Q: The target is large ribosomal subunit protein bL21 from Saprospira: MYAIVEIKGQQFKVSEGQEIFVHRLDAKEGDQVTFDKVLLLAKDDTYQVGQPTVEAKVNTTVLEHLKGDKVIVFKKKRRKGYRKKNGHRQSFTKIKIDSIA

The starting nanobody, numbered sequentially along its chain, is: QVQLQQSGGGLVQAGGSLRLSCAASGRTSSIDYTGWFRQAPGKEREFVGGILWKFKFPTYADSVRGRFTISRDDAKATVYLQMNSLKPEDTAVYYCATDGDNGALTDEEYYDIWGQGTQVTVSS

A model of the two together, with the target as the first chain:
């Protein structure tokens, strides 16, 4: 089961247990944050689409806050050889997807 | 192991329409989501829309919602971007992209495989 959810103007495909980076949230590490801008909810071979949103919620826990250069380094380390400069383009919050319901 | 070949584009008057194509080859069975991006001169690349392959479910940026439509042809492994009611501000190089990992579908950093780009110019 997964959902497409809109968070801070960006769209994410998320599954339970996944950790993702979103634009900085006004929340503390350990806080629980719920997102309800769910565009699609998919389960097995079926799906629901919203007009504009589905009746579903994405429950998350705030893990940490970081600068954009740290996020880029984490993503690109796995590919090797990628480098991006400057560390204050964007602030991000790492969240864990606790449940989708 | 996936390659994307773009086609379409060109010059059109405001109010007109164009259809862009993004043909995938190679291990196309592994493709999950294909996104469309555009970059106007002097600006950063921005998300336009995309499509989940399994359900043919499109998502759109607010700036193009209602004017652009994204579809997919299973037999040709090709994604289309139908652009209607074009405005001069839609002038850009358009890119399709796929094969991403961990992140926002709307973020260019999500995607590893990119098409070569197609110029669209909308005259007033």

A: Every structure and every effect on binding described here comes from computation, not measurement.

Q: Does pairing Phe55Gln with Asp107Ala in the binder do anything to binding at all?

A: Yes, it's predicted to weaken it. In CDR2, Phe55 lies against the target's Ala42, Asp45, Thr46 and Tyr47, whereas glutamine reaches only Tyr2. In CDR3, Ala107 trades a salt bridge with target Lys75 for contact with Gln10, including a backbone hydrogen bond. Losing either the nonpolar ring or the charge could be responsible.

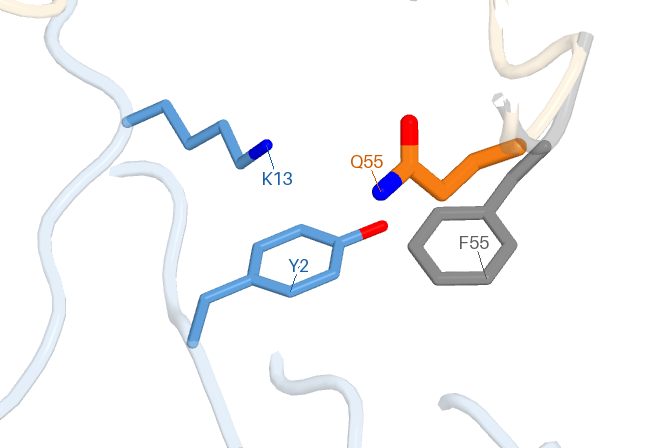
Phe55Gln near target Tyr2 and Lys13, with the old binder laid onto the new pose; in close-ups, old side chains are gray, new ones orange and target residues blue. Only one of the repeated predictions is pictured each time, with dashes for its possible hydrogen bonds; the text follows the consensus of the predictions, so the two can differ.

Q: I'm tempted to drop the variant with Ala104Trp and Thr106Ser. Would that mean missing a better binder?

A: No, drop it; predicted binding declines. CDR3's Ala104 touches only target Phe12, while tryptophan spreads to residues including Phe21, His23 and Phe92. Ser106 keeps threonine's hydrogen bond to the target's Gln11 backbone and adds one to Gln10, but loses the close packing. CDR2 also sheds contacts, so the bulky ring may gain its surface at a cost elsewhere.

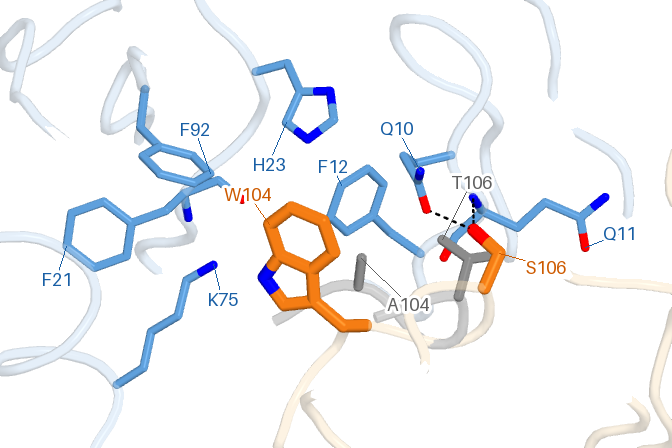
Ala104Trp and Thr106Ser with target Gln10, Gln11, Phe12, Phe21, His23 and Phe92.

Q: If Ala104Pro and Thr106Lys were made, would binding to the target suffer?

A: Yes, badly, according to the prediction, which finds no reliable placement for the binder. These positions flank its Leu105, whose backbone hydrogen-bonds to that of target Gln11. Proline might distort this stretch, or the long, charged lysine might not fit where threonine does.

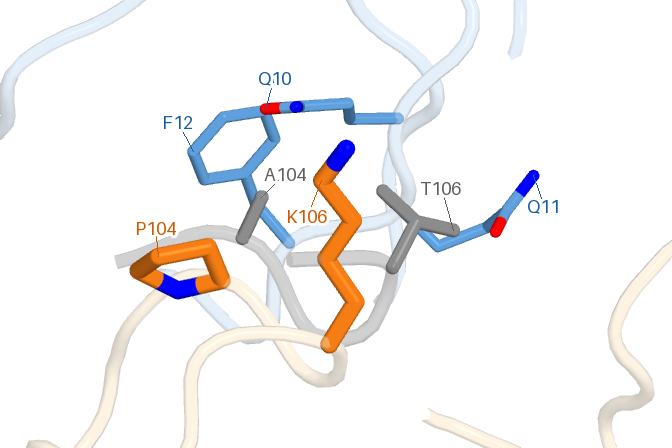
Ala104Pro and Thr106Lys with target Gln10, Gln11 and Phe12.

Q: Tell me whether Gly103Arg, Leu105Met and Glu109Tyr leave the binder binding better or worse than the parent sequence.

A: Worse, as modelled. Within CDR3, Met105 preserves leucine's contacts with target Ile4, Gln11, Phe12 and Lys13. Arg103 reaches target Phe92, where glycine only grazes Phe12, and Tyr109 exchanges a salt bridge with target Lys84 for contact with Tyr82. A less negative loop may suit this lysine-rich target poorly, though no substitution is isolated.

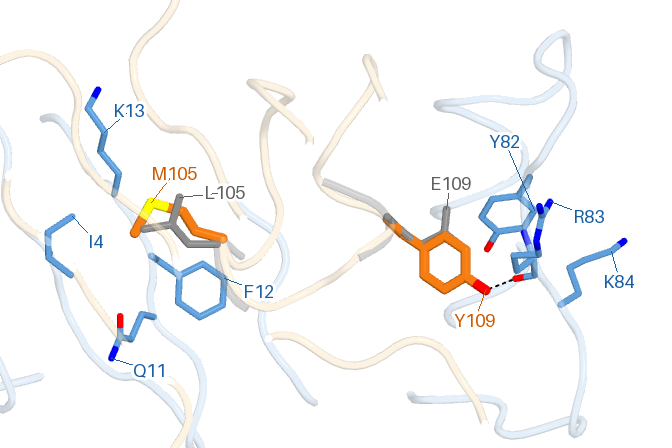
Leu105Met and Glu109Tyr with target Ile4, Gln11, Phe12, Lys13, Tyr82 and Lys84.

Q: Do Leu52Phe, Phe57Trp and Asp107Glu together change binding at all?

A: Yes, they're expected to weaken it greatly, and no trustworthy complex emerges. In the parent sequence, CDR2's Leu52 and Phe57 share a hydrophobic patch around target Ile4 and Leu40. Enlarging both may crowd it, though lengthening the acid that pairs with target Lys75 could also matter.

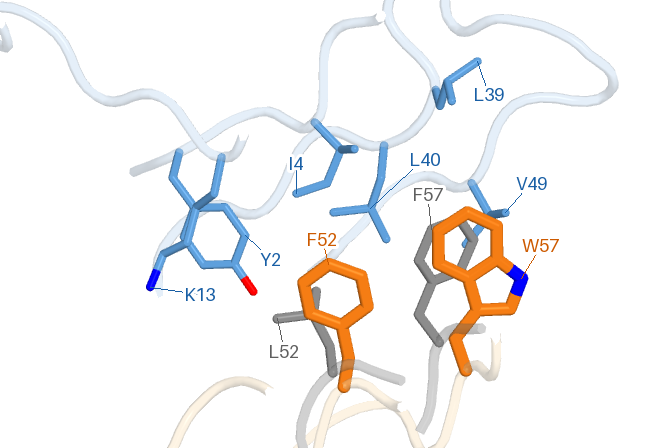
Leu52Phe and Phe57Trp with target Tyr2, Ile4, Leu39, Leu40 and Val49.

Q: Would skipping Asp32Tyr with Lys54Tyr mean missing a better binder?

A: No, predicted binding falls sharply, leaving the binder's position uncertain. CDR1's Asp32 forms a salt bridge with target Lys13, and CDR2's Lys54 forms one with target Asp45. Uncharged, bulky tyrosines can replace neither, but whether charge or size does the damage is unclear.

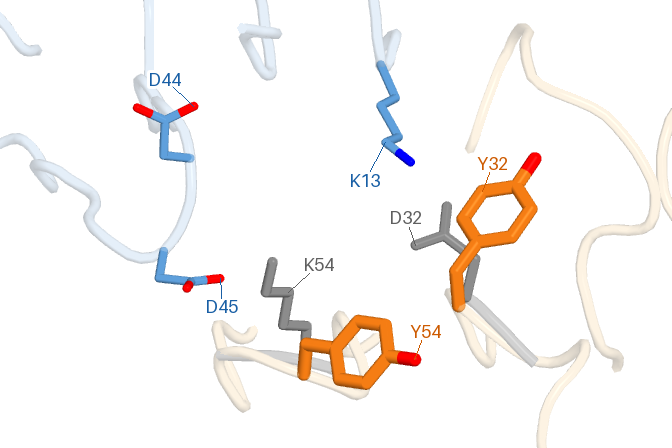
Asp32Tyr and Lys54Tyr laid onto the earlier pose, near target Lys13, Asp44 and Asp45.

Q: Would binding suffer with Phe55Tyr, Ala104Leu and Leu105Ala?

A: Yes, the predicted loss is large, with no dependable binding arrangement. The binder's Leu105 sits among target Ile4, Gln11, Phe12 and Lys13, and alanine would probably leave a hollow there. The added hydroxyl at 55 or extra bulk at 104 may contribute too.

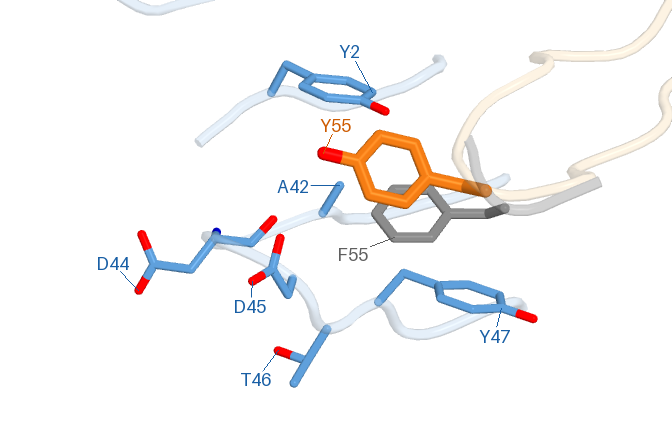
Phe55Tyr laid onto the earlier pose, near target Ala42, Asp45, Thr46 and Tyr47.

Q: Is binding better or worse with Gly103Ile, Ala104Asn and Tyr111Phe?

A: Better, by prediction, and this variant becomes the parent sequence. Ile103 touches target Ile20 and makes a backbone-to-backbone hydrogen bond with Lys13, neither of which glycine does. Asn104 keeps alanine's contact with target Phe12 and adds a hydrogen bond to Gln10. Phe111 hydrogen-bonds through its backbone to target Arg79, where tyrosine has no steady partner. Together they plausibly fasten CDR3 more firmly along the target's strand, although the framework's Tyr60 loses its bond to Gln11.

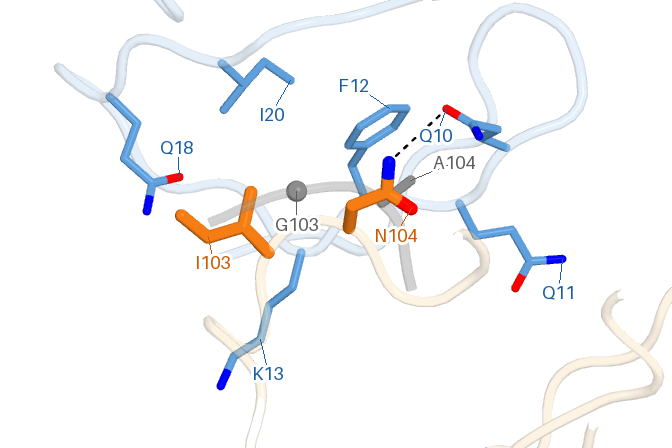
Gly103Ile and Ala104Asn near target Gln10, Phe12, Lys13 and Ile20, with the old binder laid onto the new pose.

Q: Do Phe55Ile and Pro58Ala have any effect on binding?

A: Yes, they're predicted to strengthen it, so both are carried forward. Phe55 touches target Tyr2, Ala42, Asp45 and Tyr47; isoleucine keeps Tyr47 and picks up Leu40. A compact, nonpolar side chain may suit that greasy spot, even though the binder's Lys54 loses its salt bridge. Position 58 makes no steady contact either way, but removing proline could let CDR2 settle differently.

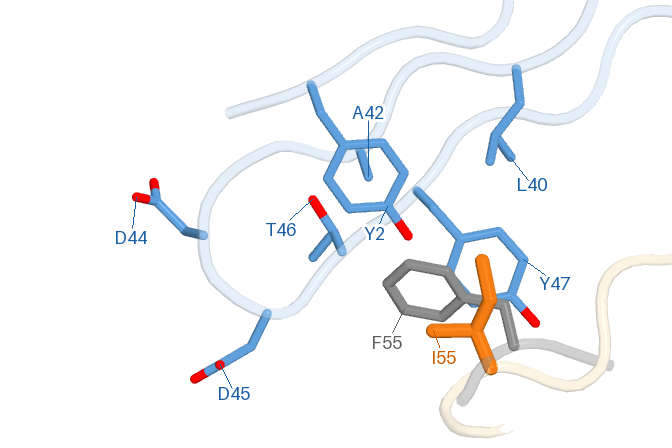
Phe55Ile with target Tyr2, Leu40, Ala42, Asp45 and Tyr47.

Q: Suppose I leave out Phe57Trp with Asp101Tyr. Do I miss a better binder?

A: No, it's predicted to bind about the same, and the parent sequence stays. Trp57 covers the same target residues as phenylalanine: Ile4, Leu39, Leu40 and Val49. The binder shifts, and its Leu52 loses target Tyr2 and Ile4, while CDR3's position 101 stays without a steady partner. Tryptophan seems tolerable here, so it may not alone explain the earlier variant's steep decline.

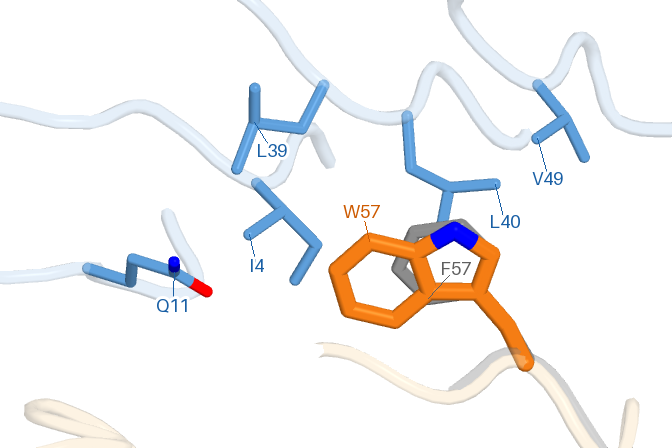
Phe57Trp with target Ile4, Leu39, Leu40 and Val49.

Q: If Asp101Pro and Asn102Lys were made, would binding suffer?

A: Yes, it's expected to. Pro101 only brushes target Lys75, and Lys102, like asparagine, hardly reaches target Lys13, so contacts explain little. Proline may constrain CDR3, or the new positive charge may be unwelcome near the target's lysines.

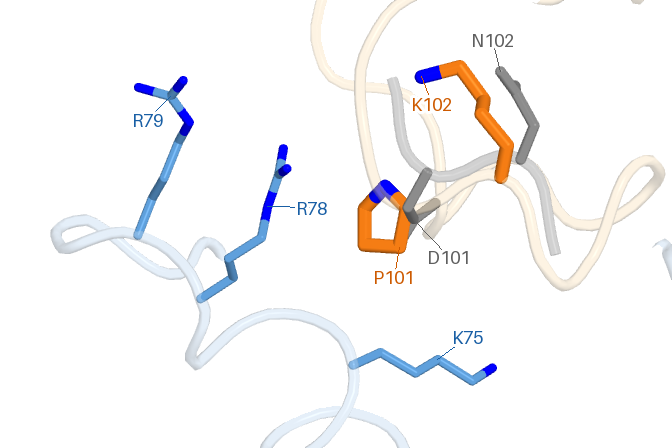
Asp101Pro and Asn102Lys with target Lys75, Arg78 and Arg79.

Q: Tell me whether Asp101Asn with Ile103Thr binds better or worse than the parent sequence.

A: Neither; computed binding looks about equal, so neither substitution is kept. Threonine, branched like isoleucine, preserves both the backbone bond to target Lys13 and the contact with Ile20. Position 101 still has no lasting contact, and its charge appears dispensable.

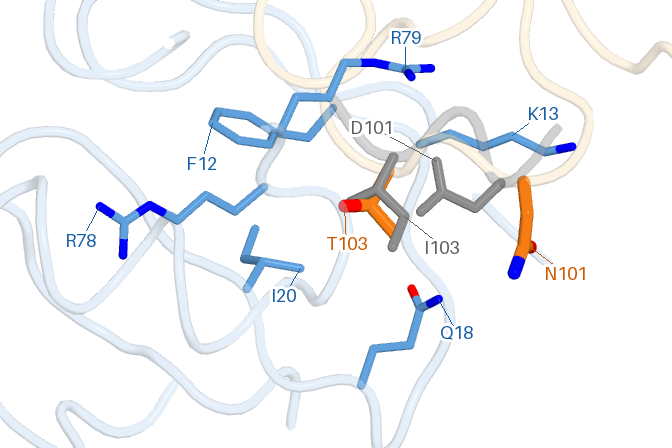
Ile103Thr and Asp101Asn with target Phe12, Lys13, Ile20 and Arg79.

Q: Do Asn102Trp and Ile103Val do anything to binding?

A: Yes, they weaken it in the model. Trp102 gains contact with target Tyr2 and Lys13, but the binder's Asp32 loses its salt bridge to that lysine, perhaps displaced by the ring. Val103 keeps the backbone bond to Lys13 and loses target Ile20.

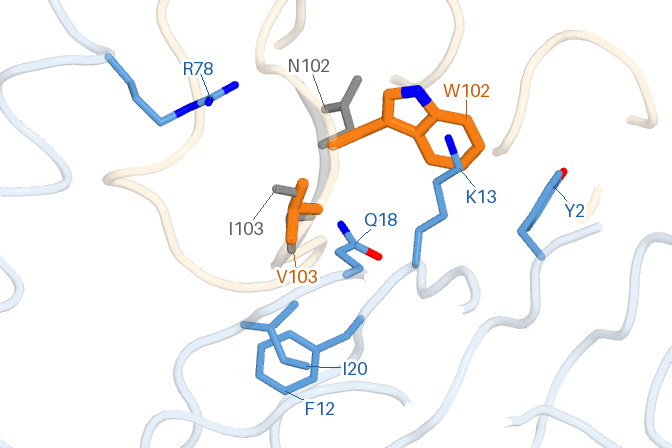
Asn102Trp and Ile103Val with target Tyr2, Lys13 and Ile20.

Q: I'm tempted to drop Ile103Met with Asp107Asn. Would I miss a better binder?

A: No, predicted binding declines. Met103 also holds the backbone bond while losing target Ile20. In this parent sequence Asp107 hydrogen-bonds to target Gln10, which asparagine merely skims. Either loss could matter.

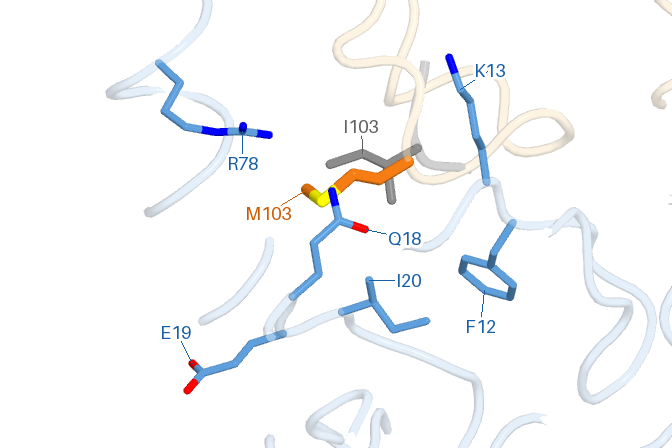
Ile103Met with target Phe12, Lys13 and Ile20.

Q: Would Asp99Phe and Asn104Ser make binding suffer?

A: Yes, severely, as predicted. Ser104 still touches target Phe12, but its hydrogen bond goes to the Gln11 backbone instead of Gln10. The binder shifts, gaining polar contacts while its Leu105 loses target Lys13. Neither residue at 99 steadily touches the target, so any harm from phenylalanine is probably indirect, perhaps through CDR3's shape.

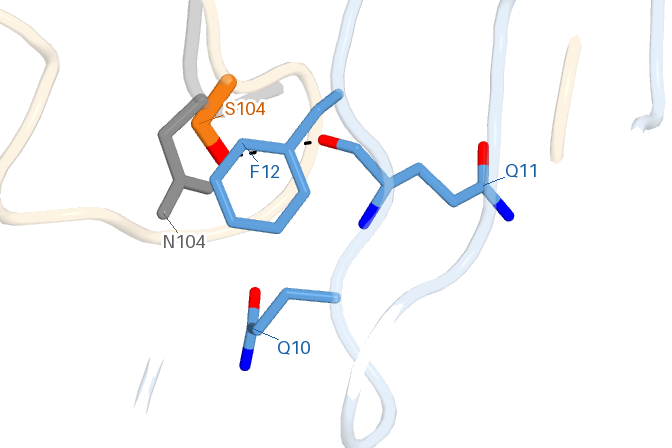
Asn104Ser with target Gln10, Gln11 and Phe12.

Q: Do Asp32Val and Asp107Thr leave binding better or worse?

A: Neither; it's predicted to be about equal, and the parent sequence stands. Val32 gives up the salt bridge with target Lys13, which the binder's Leu52 now touches. Thr107 preserves the hydrogen bond to target Gln10, though the binder's Asn104 loses its own. Neither aspartate's charge looks essential here, unless the effects offset each other.

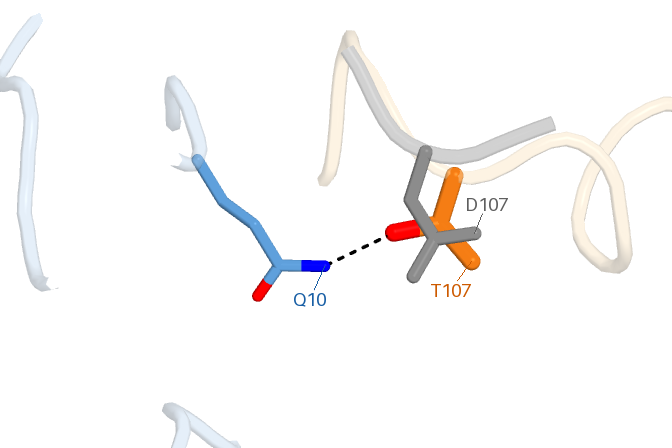
Asp107Thr with target Gln10.

Q: Do Asn102Val and Glu109Asp affect binding at all?

A: Yes, they're predicted to strengthen it, and both are kept. Val102 rests against target Lys13, which asparagine scarcely reaches, plausibly adding nonpolar contact without tryptophan's bulk or lysine's charge. Asp109 retains the backbone hydrogen bond to target Arg79 but loses glutamate's salt bridge with Arg83. The binder's Ile103 also lets go of target Ile20, so the contacts only partly explain the gain.

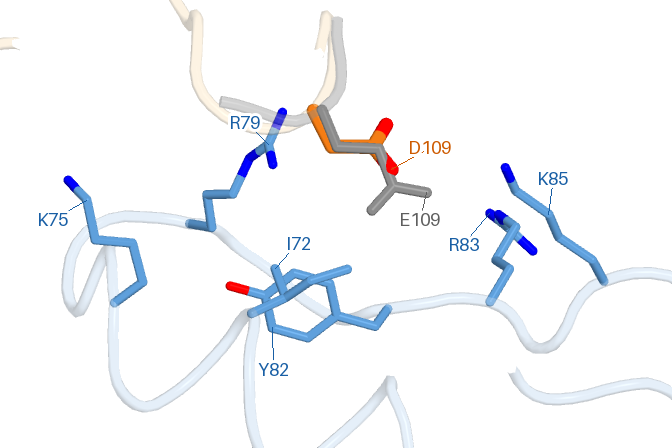
Glu109Asp with target Lys75, Arg79, Tyr82 and Arg83.

Q: Which design comes out best overall?

A: That last variant, with far better predicted binding than the start and a confidently modelled interface. It carries Phe55Ile, Pro58Ala, Asn102Val, Gly103Ile, Ala104Asn, Glu109Asp and Tyr111Phe: QVQLQQSGGGLVQAGGSLRLSCAASGRTSSIDYTGWFRQAPGKEREFVGGILWKIKFATYADSVRGRFTISRDDAKATVYLQMNSLKPEDTAVYYCATDGDVINLTDEDYFDIWGQGTQVTVSS

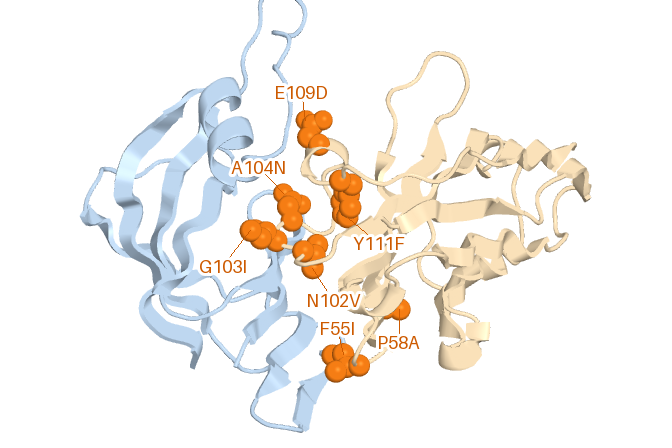
The final complex, with the target pale blue, the binder pale orange and side chains that differ from the start as orange spheres.

Q: What does this target want from a binder?

A: The predictions favor a CDR3 lying along the target's strand from Gln10 to Lys13. Binder positions 103 and 105 supply backbone hydrogen bonds, with isoleucine or threonine at 103 and leucine at 105. Around them go a small nonpolar valine at 102, asparagine at 104, threonine at 106 and a short hydrogen-bonding residue, aspartate or threonine, at 107.

In CDR2, they favor nonpolar side chains over target Ile4, Leu39, Leu40, Tyr47 and Val49: leucine at 52, isoleucine at 55 and an aromatic ring at 57. The best design also pairs its Asp32 and Asp99 with target Lys13 and Lys76, although the first seems replaceable.

The predictions lean against proline or added positive charge in CDR3, large rings at 99, 102 or 104, shrinking 105 and polar groups at 55. Because every variant combines substitutions, these preferences are inferences, and extra contacts alone are no assurance of better predicted binding.